Designing a minibinder against a bacterial heavy metal transport/detoxification protein

The target is a bacterial heavy metal transport/detoxification protein, possibly a single domain of it. Its site combines a helical stretch with neighbouring loops, and the binder is a 65-residue miniprotein. All structures and binding outcomes here come from computation rather than experiment.

Target sequence: MSSHSGVQVKLADVHLCCQGCVDAVNTALMSVDGVDSGCDREKGTVTFTANDATTARMALDALAAAGFYGKSDNTQLTMRAVGDLPEGKVNSLKVSGIHNCCAPCCEAIKGAIATVDGVSGDTAKPRATTFEVTGNFSAAALIKAFNAAGFSARVE

Starting binder: GKELYEALDYDEQFKFFHKELGISEETFDKILVENFDEWYERKKKMTIEEFKKWGVKFLREKLNA

Predicted complex (target, then binder):
Amino acid sequence: MSSHSGVQVKLADVHLCCQGCVDAVNTALMSVDGVDSGCDREKGTVTFTANDATTARMALDALAAAGFYGKSDNTQLTMRAVGDLPEGKVNSLKVSGIHNCCAPCCEAIKGAIATVDGVSGDTAKPRATTFEVTGNFSAAALIKAFNAAGFSARVE
Amino acid sequence: GKELYEALDYDEQFKFFHKELGISEETFDKILVENFDEWYERKKKMTIEEFKKWGVKFLREKLNA
């Protein structure tokens, strides 16, 4: 029993504004065998213990695929980008895979978009599975802004 | 400067409107989702006190509709 070696990861600054966010995180982590987890909605933290580093990587990737991002306390086990990014500045991007279940999610998403230099608008609405961001802006800056707000997203 | 709407995070908004109206969290979220553009634009334009007064009226109207 005491010889079992687990890997614990604490993710900070995860977007957990509502029960829908907590439920989606729990669903994503439950899809990975060998993970035990908990959310602290008030602090915006997700903590999990995985059986090994491979399982911990699967848990992190499942969270990213579900549209969440967090700053890991473990430099060897951090959130990875979901998909490729166009280089340089673009005039339009389609955003998908971001967690947007409720009004406060969408509000946080629009707030993050607003911090990106060169963005002129977006079509985000609550519960939308995709939306567009327009202007003359860096895709990397947009993803960085989403990550800072606790979201992971794919762009195309 | 500070963004005025950031002083009303979701939990604080819900607690305020729940106290004022007895609105459940499920109903509060539904109304906000259904009326998102107006709710968001009002929140951006108004002071916290103006938004609270407007929000009480807005939600009461939606609860009665």

The target's helix runs through Ala103, Pro104, Glu107 and Lys110, while its loops supply Arg41, Glu42, Pro126 and Arg127. The starting binder meets this surface with its first and second helices.

The first design puts isoleucine in place of Tyr10, which rests on target Pro104 from the first helix, and tryptophan in place of Tyr40, which lies against target Glu107 and Lys110 from the second. What happens to predicted binding is that it rises sharply, and both swaps are kept. Ile10 adds target Glu107 and Ala108, Trp40 adds Gly111, and binder Gln13 gains a hydrogen bond to Glu107. Fuller coverage of the target helix probably helps, though neither swap is tested alone.

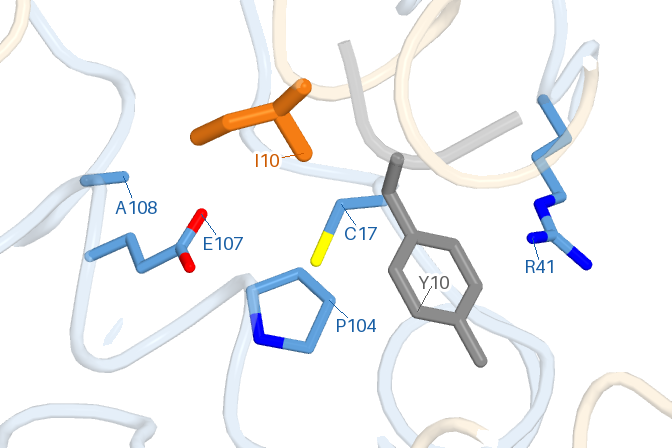
Isoleucine in place of Tyr10 near target Pro104, Glu107 and Ala108, with the old side chain gray, the new one orange and target residues blue. Each close-up shows one of several predicted models, with close polar atoms joined by dashes; only those that persist from model to model count as bonds in the text.

Next come histidine in place of Gly1, which has no steady target contact, and isoleucine in place of Leu32, which touches target Ala103. Applied to the best design so far, the pair is predicted to disfavor binding and is dropped. His1 finds no partner and Ile32 still touches Ala103, so the contacts leave the loss unexplained.

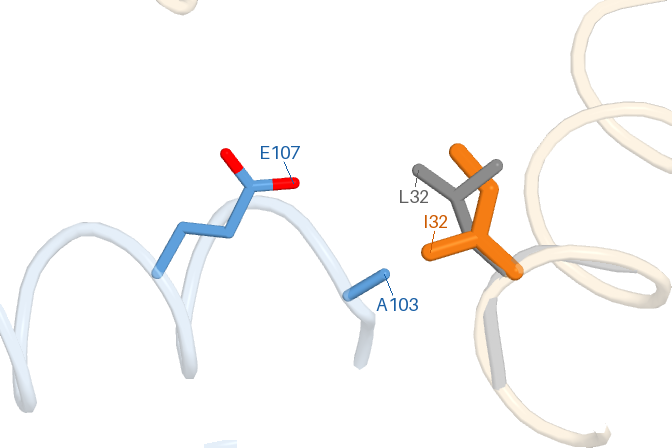
Isoleucine in place of Leu32, beside target Ala103 and Glu107.

Another design has lysine in place of Asp11, tyrosine in place of Phe14, glutamate in place of Val33 and lysine in place of Arg42. Of the old residues, only Val33 steadily touches the target at this stage, at Ala103, Pro126 and Arg127. Were the binder to take on all four, the expected result would be better binding, so they are carried forward. Lys11 reaches target Arg41 and Glu42, Tyr14 meets Pro104, and Glu33 forms a salt bridge with Arg127; binder Lys42 makes no steady contact. Better charge matching and extra packing may both contribute.

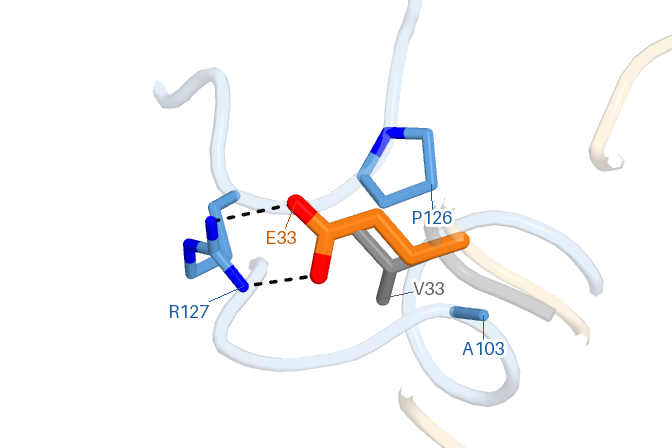
Glutamate in place of Val33, with target Ala103, Pro126 and Arg127.

Leucine in place of Glu25 and alanine in place of Asp37 alter two second-helix acids that form salt bridges with target Arg41 and Lys125, respectively. Taken together, they appear in the model to disfavor binding strongly. The binder has no reliable placement, plausibly because neither new side chain can pair with a positive charge.

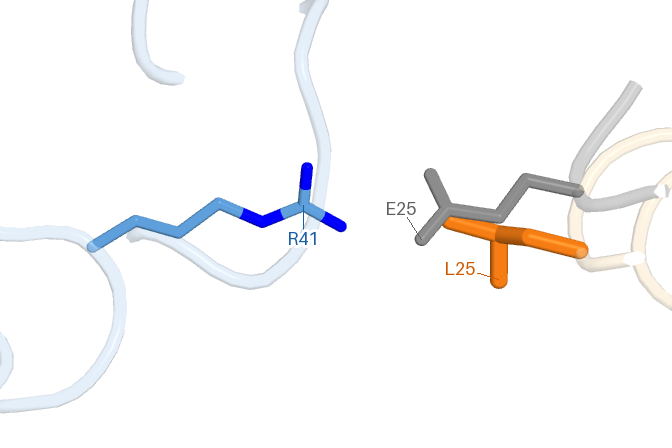
Leucine in place of Glu25, near target Arg41.

Aspartate in place of Lys11 and tyrosine in place of Trp40 restore two starting residues. Lys11 touches target Arg41 and Glu42, and Trp40 spans Glu107, Lys110 and Gly111. Following these swaps, predicted binding is greatly reduced, and the model cannot settle on a complex. An acid near target Glu42 and a smaller ring over the helix are both possible causes.

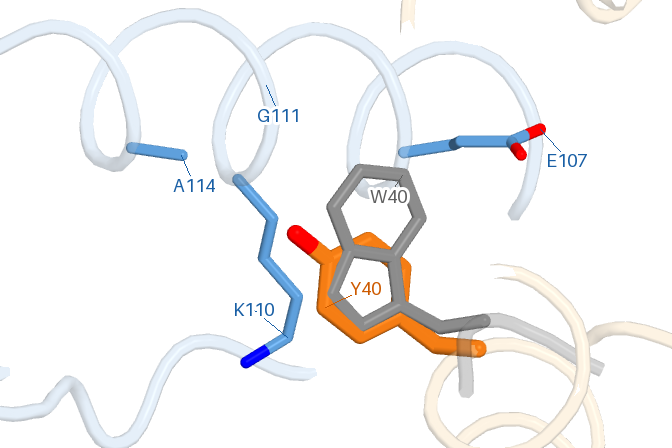
Tyrosine in place of Trp40, with target Glu107, Lys110, Gly111 and Ala114.

The next design combines proline in place of Glu3, tyrosine in place of Ile10, glutamate in place of Lys15 and tyrosine in place of Trp40. Glu3 has no steady partner, Ile10 touches target Cys17, Pro104 and Ala108, Lys15 pairs with Glu42, and Trp40 lies along the target helix. What happens to computed binding is that it falls steeply. No dependable arrangement emerges; Glu15 might repel target Glu42, but any of the four could contribute.

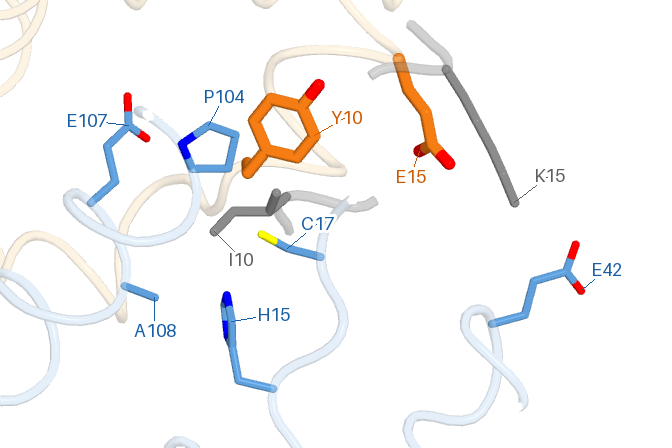
Tyrosine in place of Ile10 and glutamate in place of Lys15, with target Cys17, Glu42, Pro104 and Ala108.

Histidine in place of Glu33 and glutamate in place of Asp37 change the residues paired with target Arg127 and Lys125. Applied to the best design so far, they heavily disfavor predicted binding. His33 touches target Pro126 and Arg127 without a salt bridge, and the longer Glu37 only grazes Lys125. Binder Asp29 picks up Arg127, but apparently cannot make up for the two lost pairs.

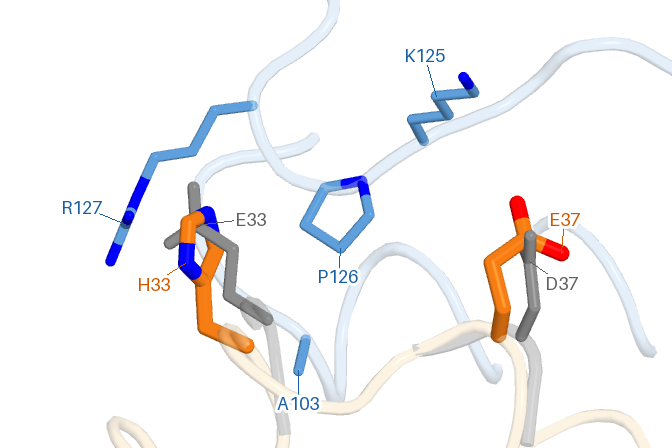
Histidine in place of Glu33 and glutamate in place of Asp37, near target Lys125, Pro126 and Arg127.

Leucine in place of Asp29, which rests on target Pro104, comes with asparagine in place of Trp40, the ring over Glu107, Lys110 and Gly111. Were the binder to take on both, the modelled result would be a large loss of binding. Its position becomes uncertain, perhaps because small, polar asparagine cannot cover the surface that tryptophan does.

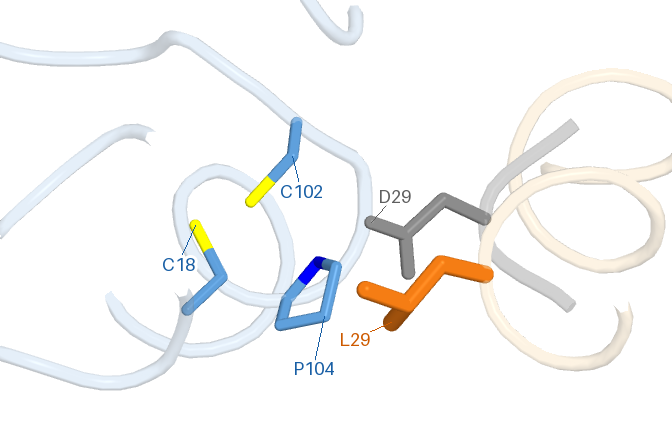
Leucine in place of Asp29, with target Cys18, Cys102 and Pro104.

In the binder's N-terminal loop, tyrosine in place of Leu4 and leucine in place of Tyr5 exchange two residues with no steady target contact. Taken as a pair, they appear to favor binding in the prediction, and this becomes the best design so far. Tyr4 brushes target Thr115, Leu5 brushes Gly111, Ala114 and Thr115, and binder Lys11 gains a hydrogen bond to the backbone of target Glu42. The loop may sit better along the helix, though such light contacts are thin evidence.

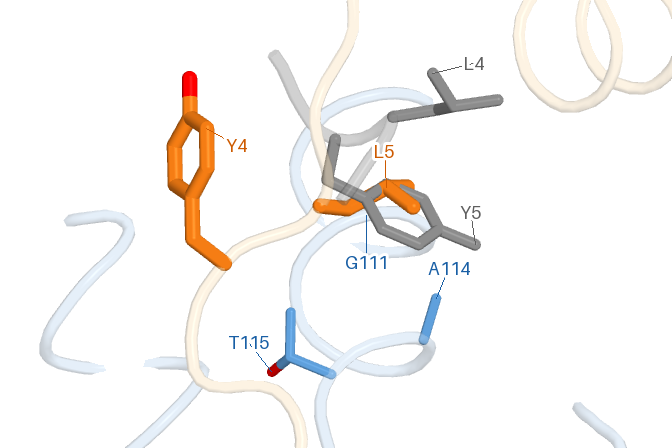
Tyrosine in place of Leu4 and leucine in place of Tyr5, near target Gly111, Ala114 and Thr115.

Isoleucine in place of Tyr4, which skims target Thr115, is joined by isoleucine in place of Phe36, which sits among target Ala103, Cys106, Glu107, Lys110 and Pro126. Following these swaps, expected binding is much weaker. Ile4 has no steady contact and Ile36 keeps only Pro126. The shorter, branched side chain probably leaves empty the space that the phenyl ring fills.

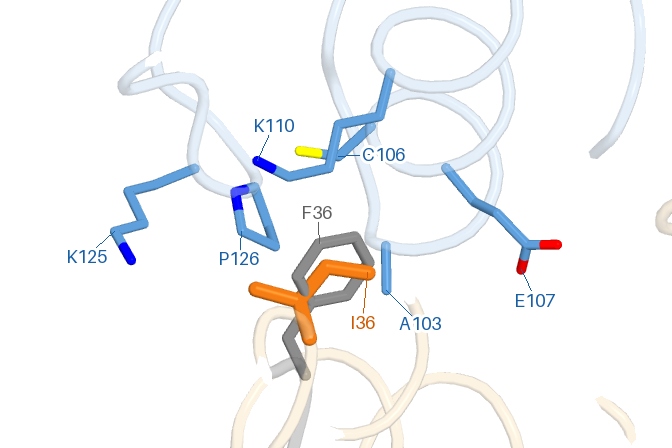
Isoleucine in place of Phe36, among target Ala103, Cys106, Glu107, Lys110 and Pro126.

Glycine in place of Leu5 and aspartate in place of Lys11 alter a light contact with the target helix and the hydrogen bond to the backbone of target Glu42. What happens to predicted binding is that it drops a long way. Neither new residue holds the target, and binder Lys15 loses its salt bridge to Glu42. Aspartate cannot donate lysine's hydrogen bond, and glycine may loosen the loop.

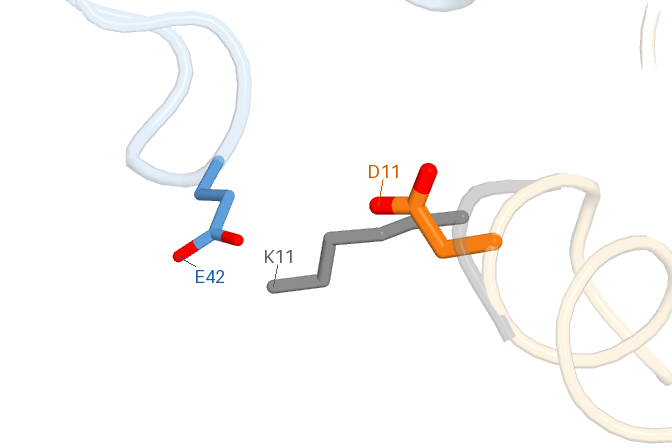
Aspartate in place of Lys11, near target Glu42.

Another design carries alanine in place of Lys15, the partner of target Glu42, and histidine in place of Leu32, which touches target Ala103. Applied to the best design so far, these are computed to disfavor binding markedly. His32 keeps Ala103 and hydrogen-bonds to target Glu107, but binder Trp39 loses its own bond to Glu107, and Ala15 makes no steady contact. The likely net effect is one hydrogen bond traded for another and a salt bridge lost.

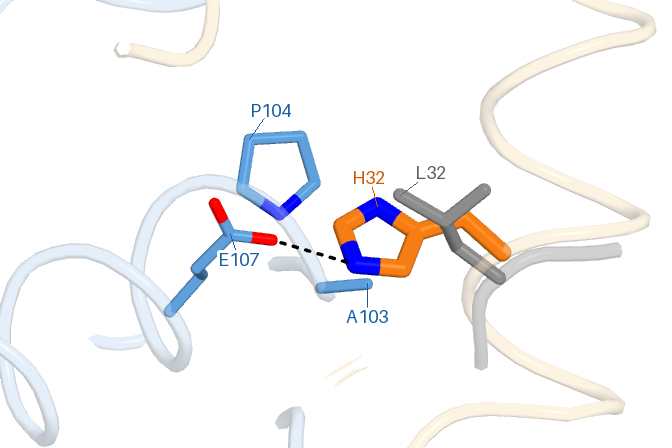
Histidine in place of Leu32, with target Ala103, Pro104 and Glu107.

Methionine goes in place of both Leu32, on target Ala103, and Glu33, on target Pro126 and Arg127. Were the binder to adopt these, the predicted result would be far poorer binding. Met32 keeps Ala103 and Met33 spreads over Cys102, Ala103, Pro126 and Arg127, but the salt bridge is gone, and binder Tyr14 and Asp29 leave target Pro104. Wider nonpolar contact seems a poor substitute for the charge pair.

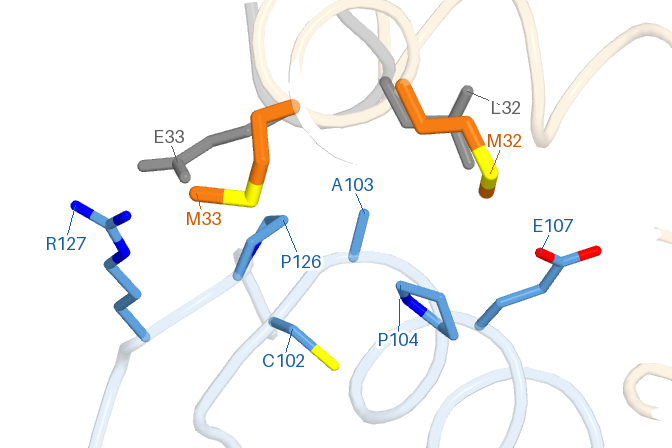
Methionine in place of Leu32 and Glu33, with target Cys102, Ala103, Pro126 and Arg127.

Leucine in place of Glu3, which grazes target Thr115, accompanies arginine in place of Lys43, which forms a salt bridge with target Glu107. Taken together, they appear to disfavor modelled binding considerably. Arg43 keeps the bridge, Leu3 has no steady contact, and binder Tyr14 slips off target Pro104. These small changes do not account for so large a loss.

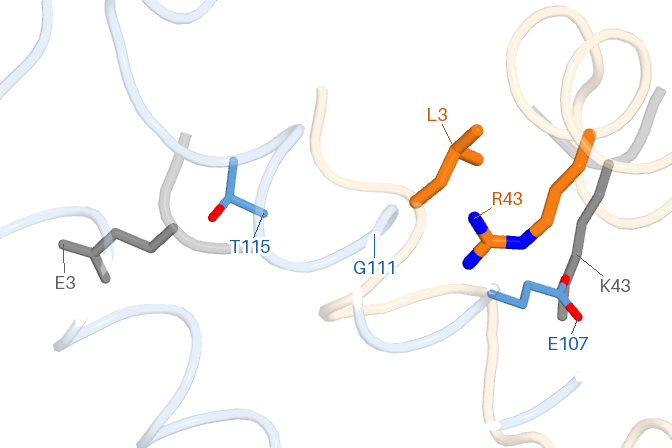
Arginine in place of Lys43 and leucine in place of Glu3, with target Glu107, Gly111 and Thr115.

Glutamate goes in place of both Gly1, whose backbone now hydrogen-bonds to target Asp117, and Lys43, the partner of target Glu107. Following these swaps, predicted binding is severely reduced, with no trustworthy model of the complex. Each puts an acid near a target acid, so repulsion is a reasonable guess.

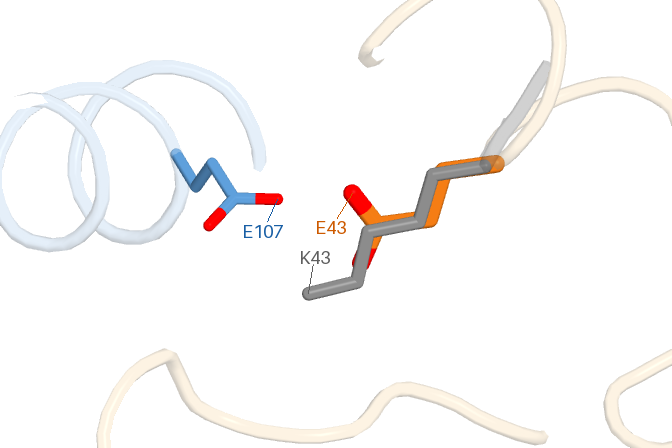
Glutamate in place of Lys43 near target Glu107, with the variant laid onto the earlier design's pose.

Asparagine in place of Glu3, at the edge of target Thr115, is paired with glutamine in place of Lys11, which holds target Glu42. What happens to expected binding is that it goes down. Asn3 makes no steady contact, and Gln11 hydrogen-bonds to the backbone of target Cys17 instead. A neutral amide may suit the surroundings of Glu42 less well than a positive charge.

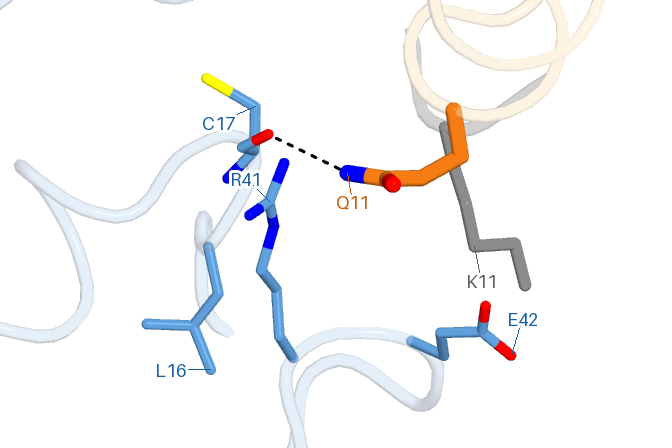
Glutamine in place of Lys11, with target Cys17, Arg41 and Glu42.

The best design overall is the one with the exchange at positions 4 and 5. It differs from the start by Tyr4, Leu5, Ile10, Lys11, Tyr14, Glu33, Trp40 and Lys42, and is predicted to bind far better, through a confidently modelled interface.

Final binder: GKEYLEALDIKEQYKFFHKELGISEETFDKILEENFDEWWEKKKKMTIEEFKKWGVKFLREKLNA

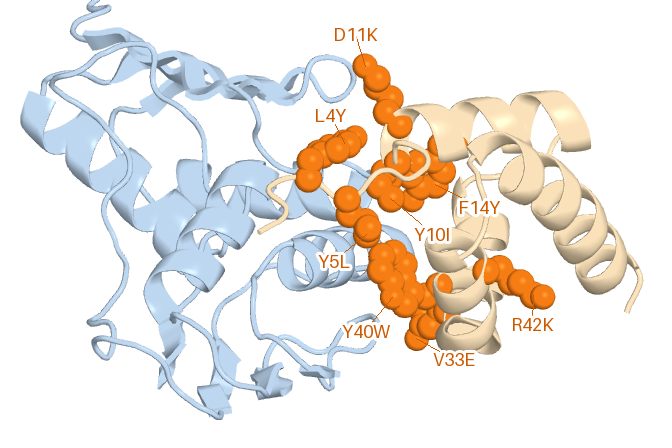
The final complex, with the target pale blue, the binder pale orange and side chains that differ from the start as orange spheres.

The predictions favor a nonpolar centre on the target helix, although every swap was judged in combination with others. That means large aromatics at binder positions 36 and 40, aliphatic Ile10 and aromatic Tyr14 on target Pro104, and Leu32 on target Ala103. Binder Gln13 and Trp39 donate hydrogen bonds to target Glu107, and Tyr4 and Leu5 lie lightly at the edge.

Around this centre, the models prefer complementary charges: lysines at binder positions 11 and 15 facing target Glu42, Lys43 facing Glu107, and glutamates at 25 and 33 facing Arg41 and Arg127. They argue against shrinking the central aromatics, trading salt bridges for nonpolar contact, and placing acids opposite the target's Glu42, Glu107 or Asp117.